The starting design was a minibinder that laid three helices against a largely helical surface of a Schistosoma MIT domain-containing protein.

Target: MANPHELEKDADWFKRLAVWEESRKQYRSAAFYYTEAAQALLNSLEAGSKTEGLLELAQNYNNKVKELKSKTVVEDASIPNTHVSKSKADFARALFLLDDGTTEDEKGNFHKAFELYTLAVELMLSIVNPLDLVN

Starting binder: MSKEEKEEIIEEYRKILIELIEVLEEIADKNGDEDDEYSEVAKRMVKELEDPLENAKSPEEVLKLLKMLAILLAFVIGGGFPKEDD

This is the structural model for those sequences.
């Protein structure tokens, strides 16, 4: 159903977000977006893409992921929850829900993936406007 | 699944996606710093999803759009946290 051209456009879409996050030193988010970009390229290859260099490009994105994860490892070991704001904790949980959703999506569990993405969105919206999203 | 049932599910999800697009645009407008480049990038990238949303014909296409919009929302919210350690 998804054609290679659409998947390659998705990969470019995710890569643009990844590059932006990396330039702003948001390494955890950048690694997530590079991972999504690489997965879209691999899916395009599985769908029969004839575009040259997709595997090499996906490998480059995965190398960026490893590099970016090494830049984030140092910060987590000593922090108790008392230093993390509720908003940062909720945002981290929303990112876990998104990741779980992509796992169910790859398994073909459409309704479960939709549920997980929706929960992530609802949690993120509560971060922005916990009481009133209209104003 | 019947044709009518499939169309109802798709329409329900499309309404959710339209509301999410509107929220993303509102968040971008209300970040009144004018230096919030994350919101401006997000608005441009939302624009790229509007035609696919209007033309989506299957639950799989709608799910992909929800994923991409959720990621874009995360992009905007993440840009609002301090860049340095805290």
């Amino acid at each position: 159903m998804a054609n290679p051209h659409e998947l390659e456009k998705d990969a470019d879409w995710f890569k643009r977000l990844a590059v932006w996050e990396e330039s702003r030193k948001q390494y955890r988010s950048a690694a997530f977006y590079y991972t999504e970009a690489a997965q879209a390229l691999l899916n395009s290859l599985e769908a029969g893409s004839k575009t040259e260099g997709l595997l090499e490009l996906a490998q480059n994105y995965n190398n960026k992921v490893k590099e970016l994860k090494s830049k984030t490892v140092v910060e987590d070991a000593s922090i108790p929850n008392t230093h993390v704001s509720k908003s940062k904790a909720d945002f981290a949980r929303a990112l876990f829900l998104l990741d779980d959703g992509t796992t169910e999506d790859e398994k073909g569990n459409f309704h479960k993936a939709f549920e997980l993405y929706t929960l992530a969105v609802e949690l993120m919206l509560s971060i922005v406007n916990p009481l009133d999203l209209v104003n | 699944m019947s044709k009518e049932e499939k169309e109802e599910i798709i329409e329900e999800y499309r309404k959710i996606l339209i509301e999410l697009i509107e929220v993303l645009e509102e968040i971008a407008d209300k970040n009144g710093d004018e230096d919030d480049e994350y919101s401006e990038v997000a608005k441009r990238m939302v624009k790229e999803l509007e035609d696919p949303l209007e033309n989506a014909k299957s639950p799989e296409e709608v799910l992909k759009l929800l994923k991409m919009l959720a990621i874009l929302l995360a992009f905007v919210i993440g840009g609002g946290f301090p860049k340095e350690d805290d």

All structures and binding outcomes here were computed, not measured. Binder helix 1 ran from target His111 to Val128, helix 2 covered target Trp13 and Trp20, and helix 3 reached both regions as well as target Phe91. Each design added mutations to the template, the best binder up to that point.

The first design carried Leu63Gln+Asp86Glu. Leu63 lay against target Phe110, Ala113, Phe114 and Tyr117; Asp86 had no stable partner. The pair was predicted to be neutral for binding, and the template stayed. Gln63 hydrogen-bonded to target Asp105 but left Ala113 and Phe114, perhaps an even trade.

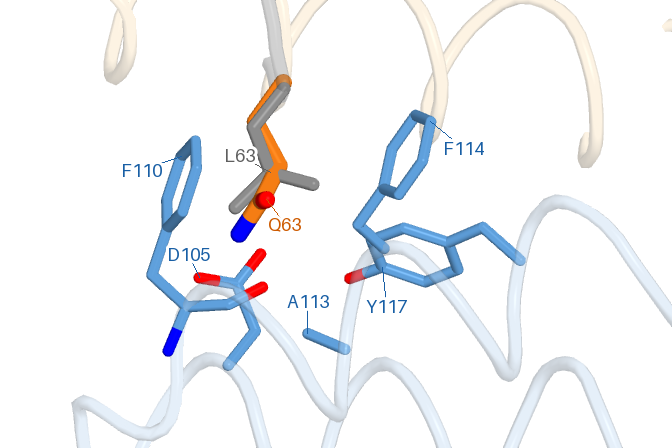
Leu63Gln, with the old side chain gray, the new orange, and target Asp105, Phe110, Phe114 and Tyr117 blue. Throughout, dashed lines are the polar contacts of just the one model drawn; the text goes by what most predictions agree on, which may be fewer bonds.

In Leu20His+Lys67Arg, the original leucine touched target Val121, and the lysine met target Glu36 and Tyr117. The mutations improved predicted binding, and this became the template. The pose shifted, with His20 extending to target Glu122 and Leu125. Arg67 kept the salt bridge to Glu36 and added a hydrogen bond to target Thr102, as its branched guanidinium allows. Either mutation could have helped.

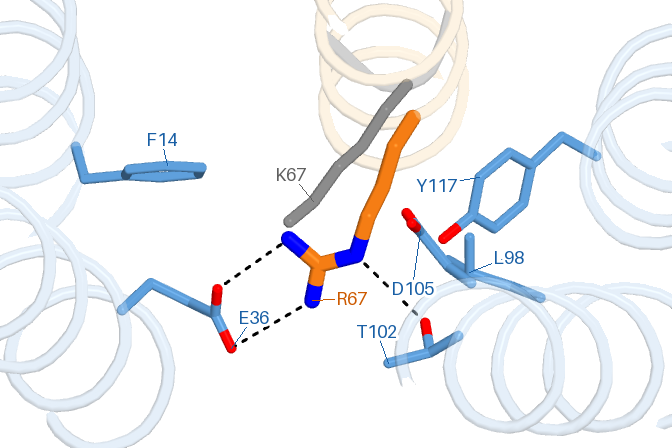
Lys67Arg with target Glu36, Thr102 and Tyr117.

Ile77Val+Gly78Glu changed an isoleucine nestled among target Phe91, Met124, Ile127 and Val128, and a glycine grazing Phe91. The binder was now expected to bind less readily. Val77 kept its partners, but Glu78 approached target Glu21, suggesting charge repulsion.

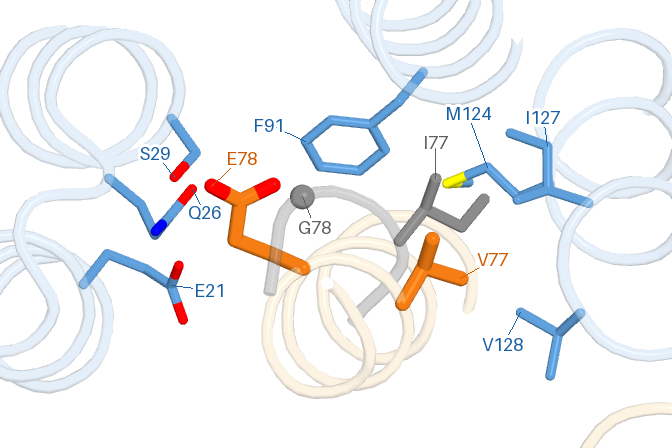
Ile77Val+Gly78Glu with target Glu21, Phe91, Met124 and Val128.

Ala70Gly+Ala74Val replaced alanines resting on target Leu98 and Phe91, respectively. Relative to the template, this was predicted to be detrimental. Val74 added target Leu95 and Met124, while Gly70 only brushed the surface. Crowding by valine or a helix loosened by glycine might have been responsible.

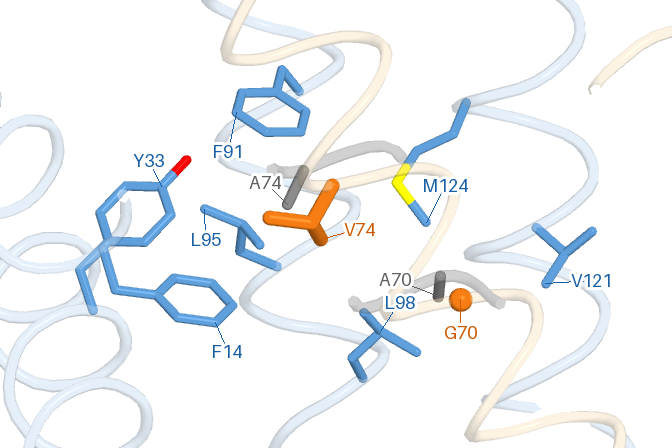
Ala70Gly+Ala74Val with target Phe91, Leu95 and Leu98, the old binder overlaid on the new pose.

Lys64Arg+Val76Ile altered a lysine salt-bridged to target Asp10 and a valine skimming target Val128. Modelled binding became far worse. Arg64 kept the bridge without the packing, Ile76 had no lasting contact, and binder Glu37 lost its bridge to target Arg24. These changes hardly explain so large a drop.

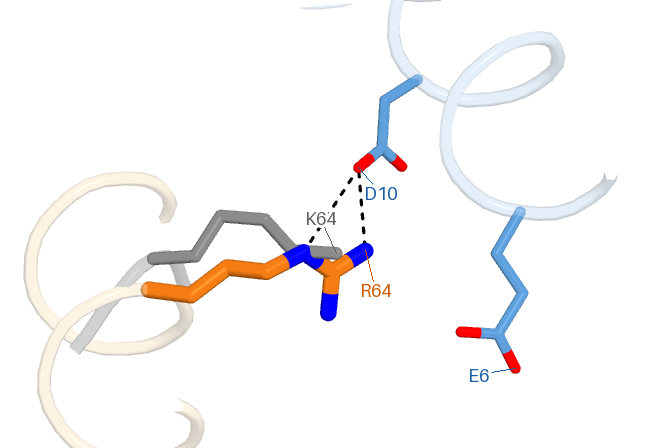
Lys64Arg with target Glu6 and Asp10.

Next came Glu60Ala+Leu72Trp+Leu73Tyr. Glu60 grazed target Met1 and Phe110, Leu72 touched target Trp13 and Leu17, and Leu73 met target Val121, Met124 and Leu125. This binder was predicted to bind far less readily. In a shifted pose, Tyr73 kept its neighbours while Ala60 and Trp72 had none; possibly the indole could not fit the leucine's space.

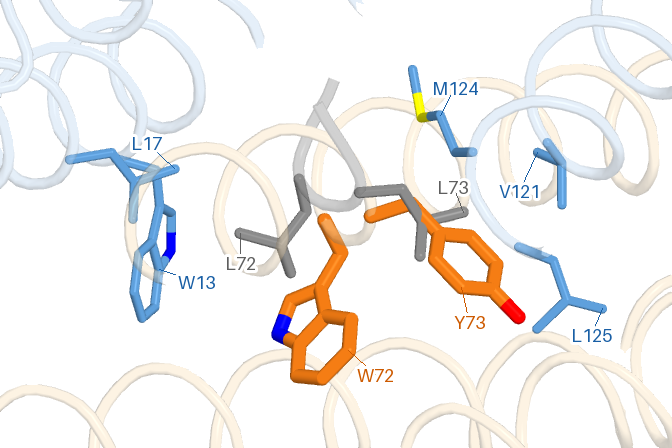
Leu72Trp+Leu73Tyr with target Trp13, Leu17, Val121 and Met124.

Before Met45Trp+Glu48Asp+Gly78Gln, Met45 lay across target Trp13, Arg16 and Leu17, Glu48 paired with that arginine, and Gly78 brushed target Phe91. The combination was computed to be strongly detrimental. Gln78 leaned on Phe91, but the binder moved, taking Trp45 to target Asp10 and Phe14 and Asp48 near the like-charged target Glu6. Helix 2 had apparently lost its register.

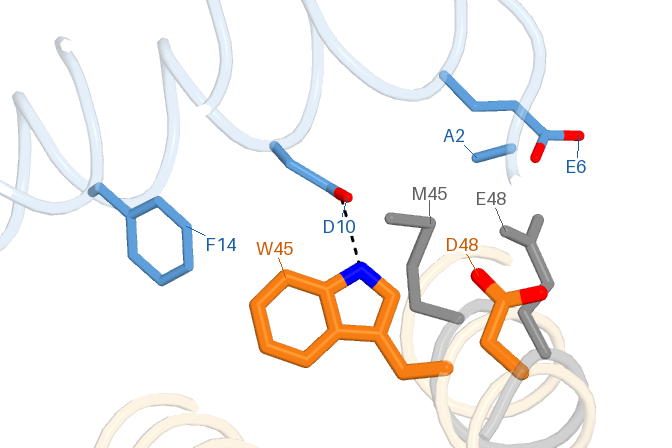
Met45Trp+Glu48Asp with target Glu6, Asp10 and Phe14, the old binder overlaid on the new pose.

Lys64Ser+Phe81Glu replaced the partner of target Asp10 and a loop residue lightly touching target Phe91. It made predicted binding worse. Ser64 made no stable contact, Glu81 grazed target Trp20, and binder Arg44 took over Asp10 in a shifted pose. Removing the lysine may have released an anchor.

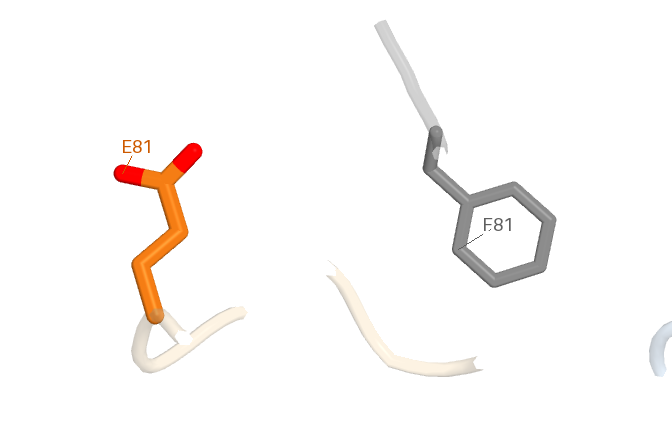
Phe81Glu, the old binder overlaid on the new pose.

In Tyr13Phe+Tyr38Phe+Met68Asn, the tyrosines had hydrogen-bonded to target His111 and Glu21, respectively, and the methionine had touched target Asp10 and Trp13. The binder was expected to engage less readily. The pose moved, and of the new residues only Phe13 held a contact, with target Phe114. Losing the hydroxyls or the methionine's nonpolar surface could account for this.

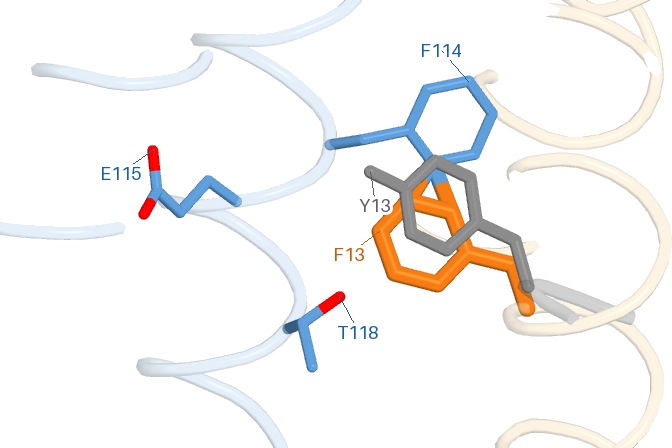
Tyr13Phe with target Phe114, Glu115 and Thr118, the old binder overlaid on the new pose.

Glu60Trp+Phe75Ile+Asp86Arg changed the peripheral Glu60, the unengaged Asp86, and a ring seated among target Leu17, Trp20, Glu21 and Tyr33. The predicted effect was detrimental. The binder shifted; Trp60 found target Gly108 and Phe110, Arg86 stayed free, and Ile75 retained only Leu17, probably being too short to fill the ring's place.

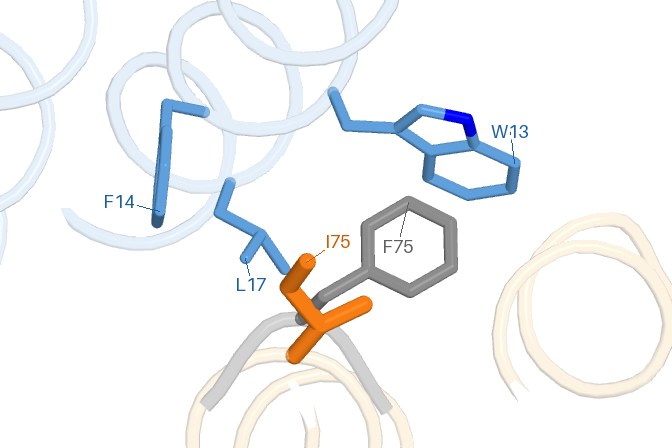
Phe75Ile with target Trp13, Phe14 and Leu17, the old binder overlaid on the new pose.

For Val23Glu+Ala70Gly+Ile71Leu, the valine had touched target Leu125, the alanine target Leu98, and the isoleucine target Phe14, Phe32 and Tyr33. The mutations made modelled binding better and were carried forward. Glu23 stayed on Leu125, Gly70 made only glancing contacts, and Leu71 kept both phenylalanines while gaining a backbone hydrogen bond to Tyr33. Binder Glu84 also paired with target Lys88. Helix 3 may have settled more comfortably, though no single mutation can be credited.

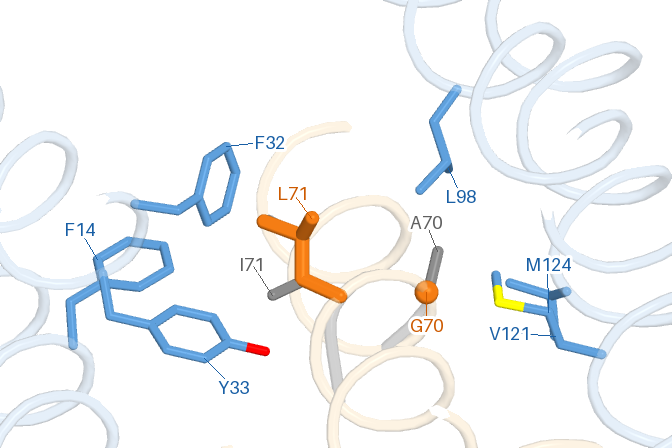
Ala70Gly+Ile71Leu with target Phe14, Phe32, Tyr33 and Leu98.

Ile16Thr+Asp85Ala altered a helix 1 residue lying on target Phe114 and a tail residue without a regular partner. The binder was now predicted to bind more readily, and became the template. Thr16 still touched Phe114 and Ala85 remained free. Binder Met68 gained target Phe14, while the bridge to target Lys88 disappeared. The contacts offer no clear explanation.

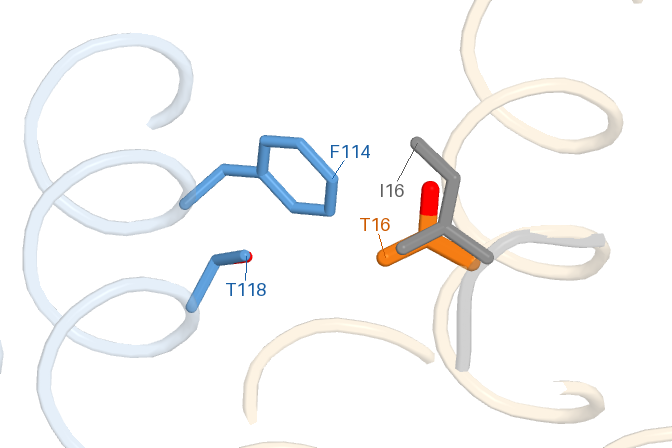
Ile16Thr with target Phe114 and Thr118.

Tyr13Leu+Leu49Met replaced the tyrosine engaging target Phe110, His111 and Phe114, and a leucine against target Trp13. This was predicted to be highly detrimental. Neither new residue held a contact, and in the shifted pose binder Ile9, Thr16 and His20 also lost partners, suggesting that the tyrosine had helped seat helix 1.

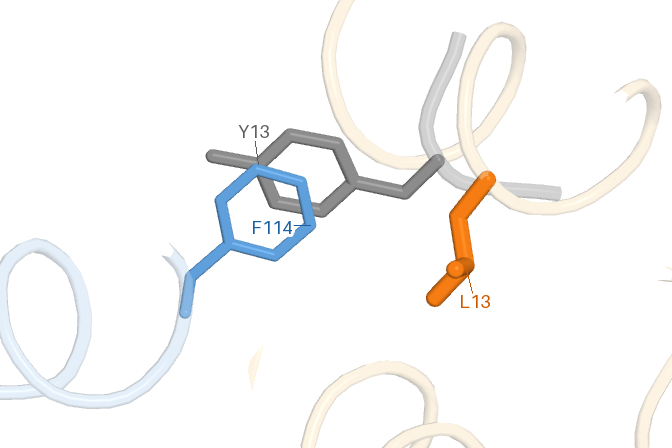
Tyr13Leu with target Phe114, the old binder overlaid on the new pose.

Tyr13Phe+Ile77Val changed that same tyrosine and the isoleucine among target Phe91, Met124, Ile127 and Val128. Computed binding became far worse. Phe13 retained only target Phe114, and Val77 only Ile127. Trimming a hydroxyl and a methyl group may have loosened two distant parts of the interface together.

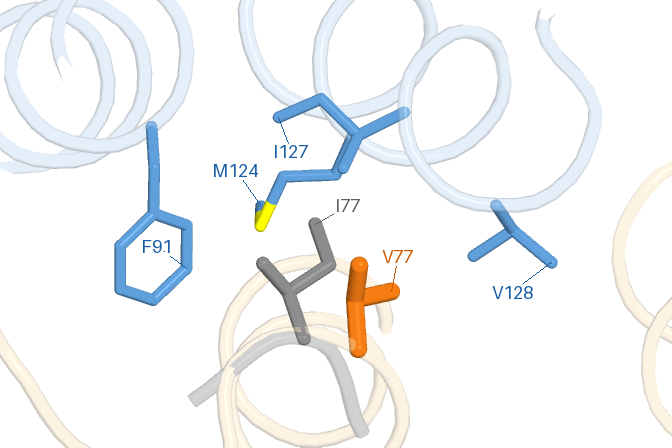
Ile77Val with target Phe91, Met124, Ile127 and Val128.

Ile77Val+Gly78Glu then recurred on the newer template, where both old residues had the same neighbours as before. The binder was expected to bind far less readily. Val77 lost target Val128, and Glu78 lay against target Phe91. No close approach to target Glu21 appeared this time, so that repulsion cannot explain both results; the smaller valine or the bulk replacing glycine might.

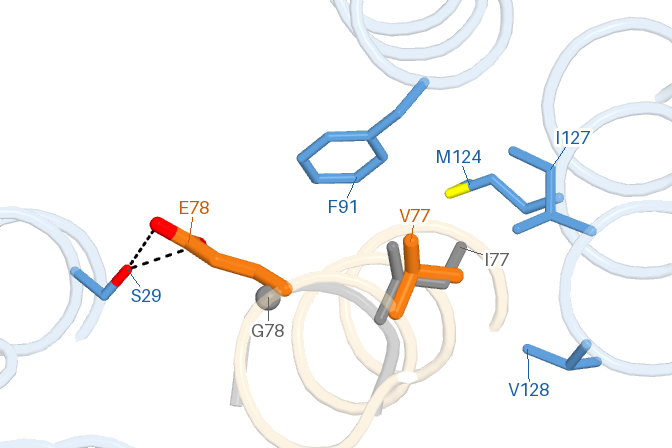
Ile77Val+Gly78Glu with target Ser29, Phe91, Met124 and Val128.

In Ile27His+Ala74Leu, the isoleucine had touched target Val128 and Asn129, and the alanine target Phe91. Relative to the template, the pair was predicted to be severely detrimental. His27 kept only Val128, while Leu74 reached further, to target Leu98 and Met124. As with valine there, the added contacts may have reflected crowding, although neither substitution was tested alone.

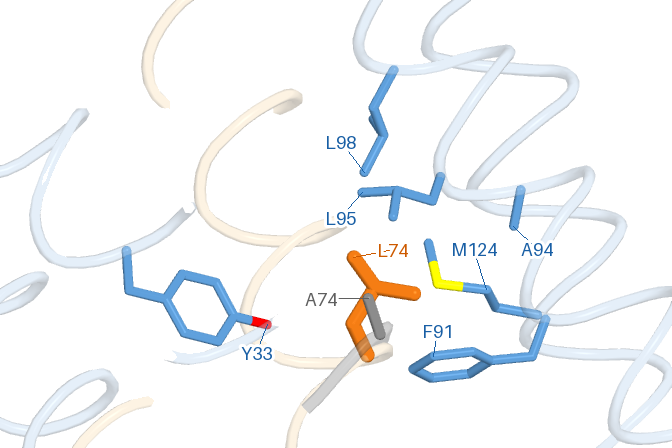
Ala74Leu with target Phe91, Leu98 and Met124.

The best design therefore carried Ile16Thr+Leu20His+Val23Glu+Lys67Arg+Ala70Gly+Ile71Leu+Asp85Ala. It was predicted to bind far better than the start, with a confidently modelled interface.

Final binder: MSKEEKEEIIEEYRKTLIEHIEELEEIADKNGDEDDEYSEVAKRMVKELEDPLENAKSPEEVLKLLRMLGLLLAFVIGGGFPKEAD

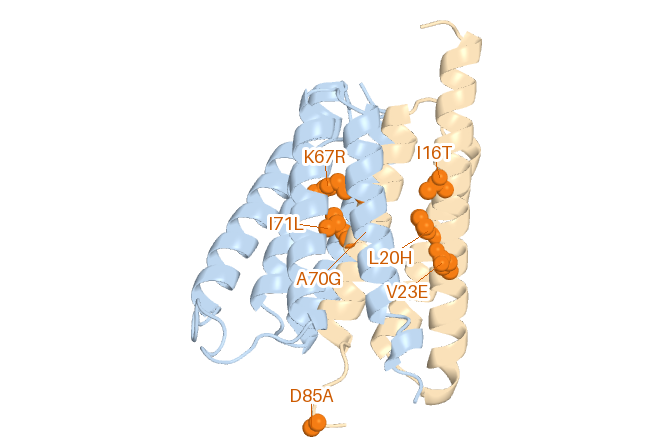
The final complex, with the target pale blue, the binder pale orange and side chains differing from the start as orange spheres.

For this target, the predictions favor closely fitted hydrophobic side chains edged by polar contacts, though mutations always came in groups and individual preferences remain inferences. On binder helix 1, they favor Tyr13, offering a ring to target Phe110 and Phe114 and a hydroxyl to His111, together with His20 over target Val121 and Leu125, and a nonpolar Ile27. On helix 2, they favor flexible Met45 against target Trp13, Tyr38 bonded to target Glu21, and Glu37 and Glu48 facing target Arg24 and Arg16.

Helix 3 carried much of the interface. There the predictions favor leucines at 63, 71, 72 and 73, aromatic Phe75, aliphatic Ile77, and Lys64 and Arg67 opposite target Asp10 and Glu36, with small residues at 70, 74 and 78. They argue against adding bulk at binder positions 45, 72, 74 or 78, and against trimming Tyr13, Phe75 or Ile77, even when the replacement looks conservative.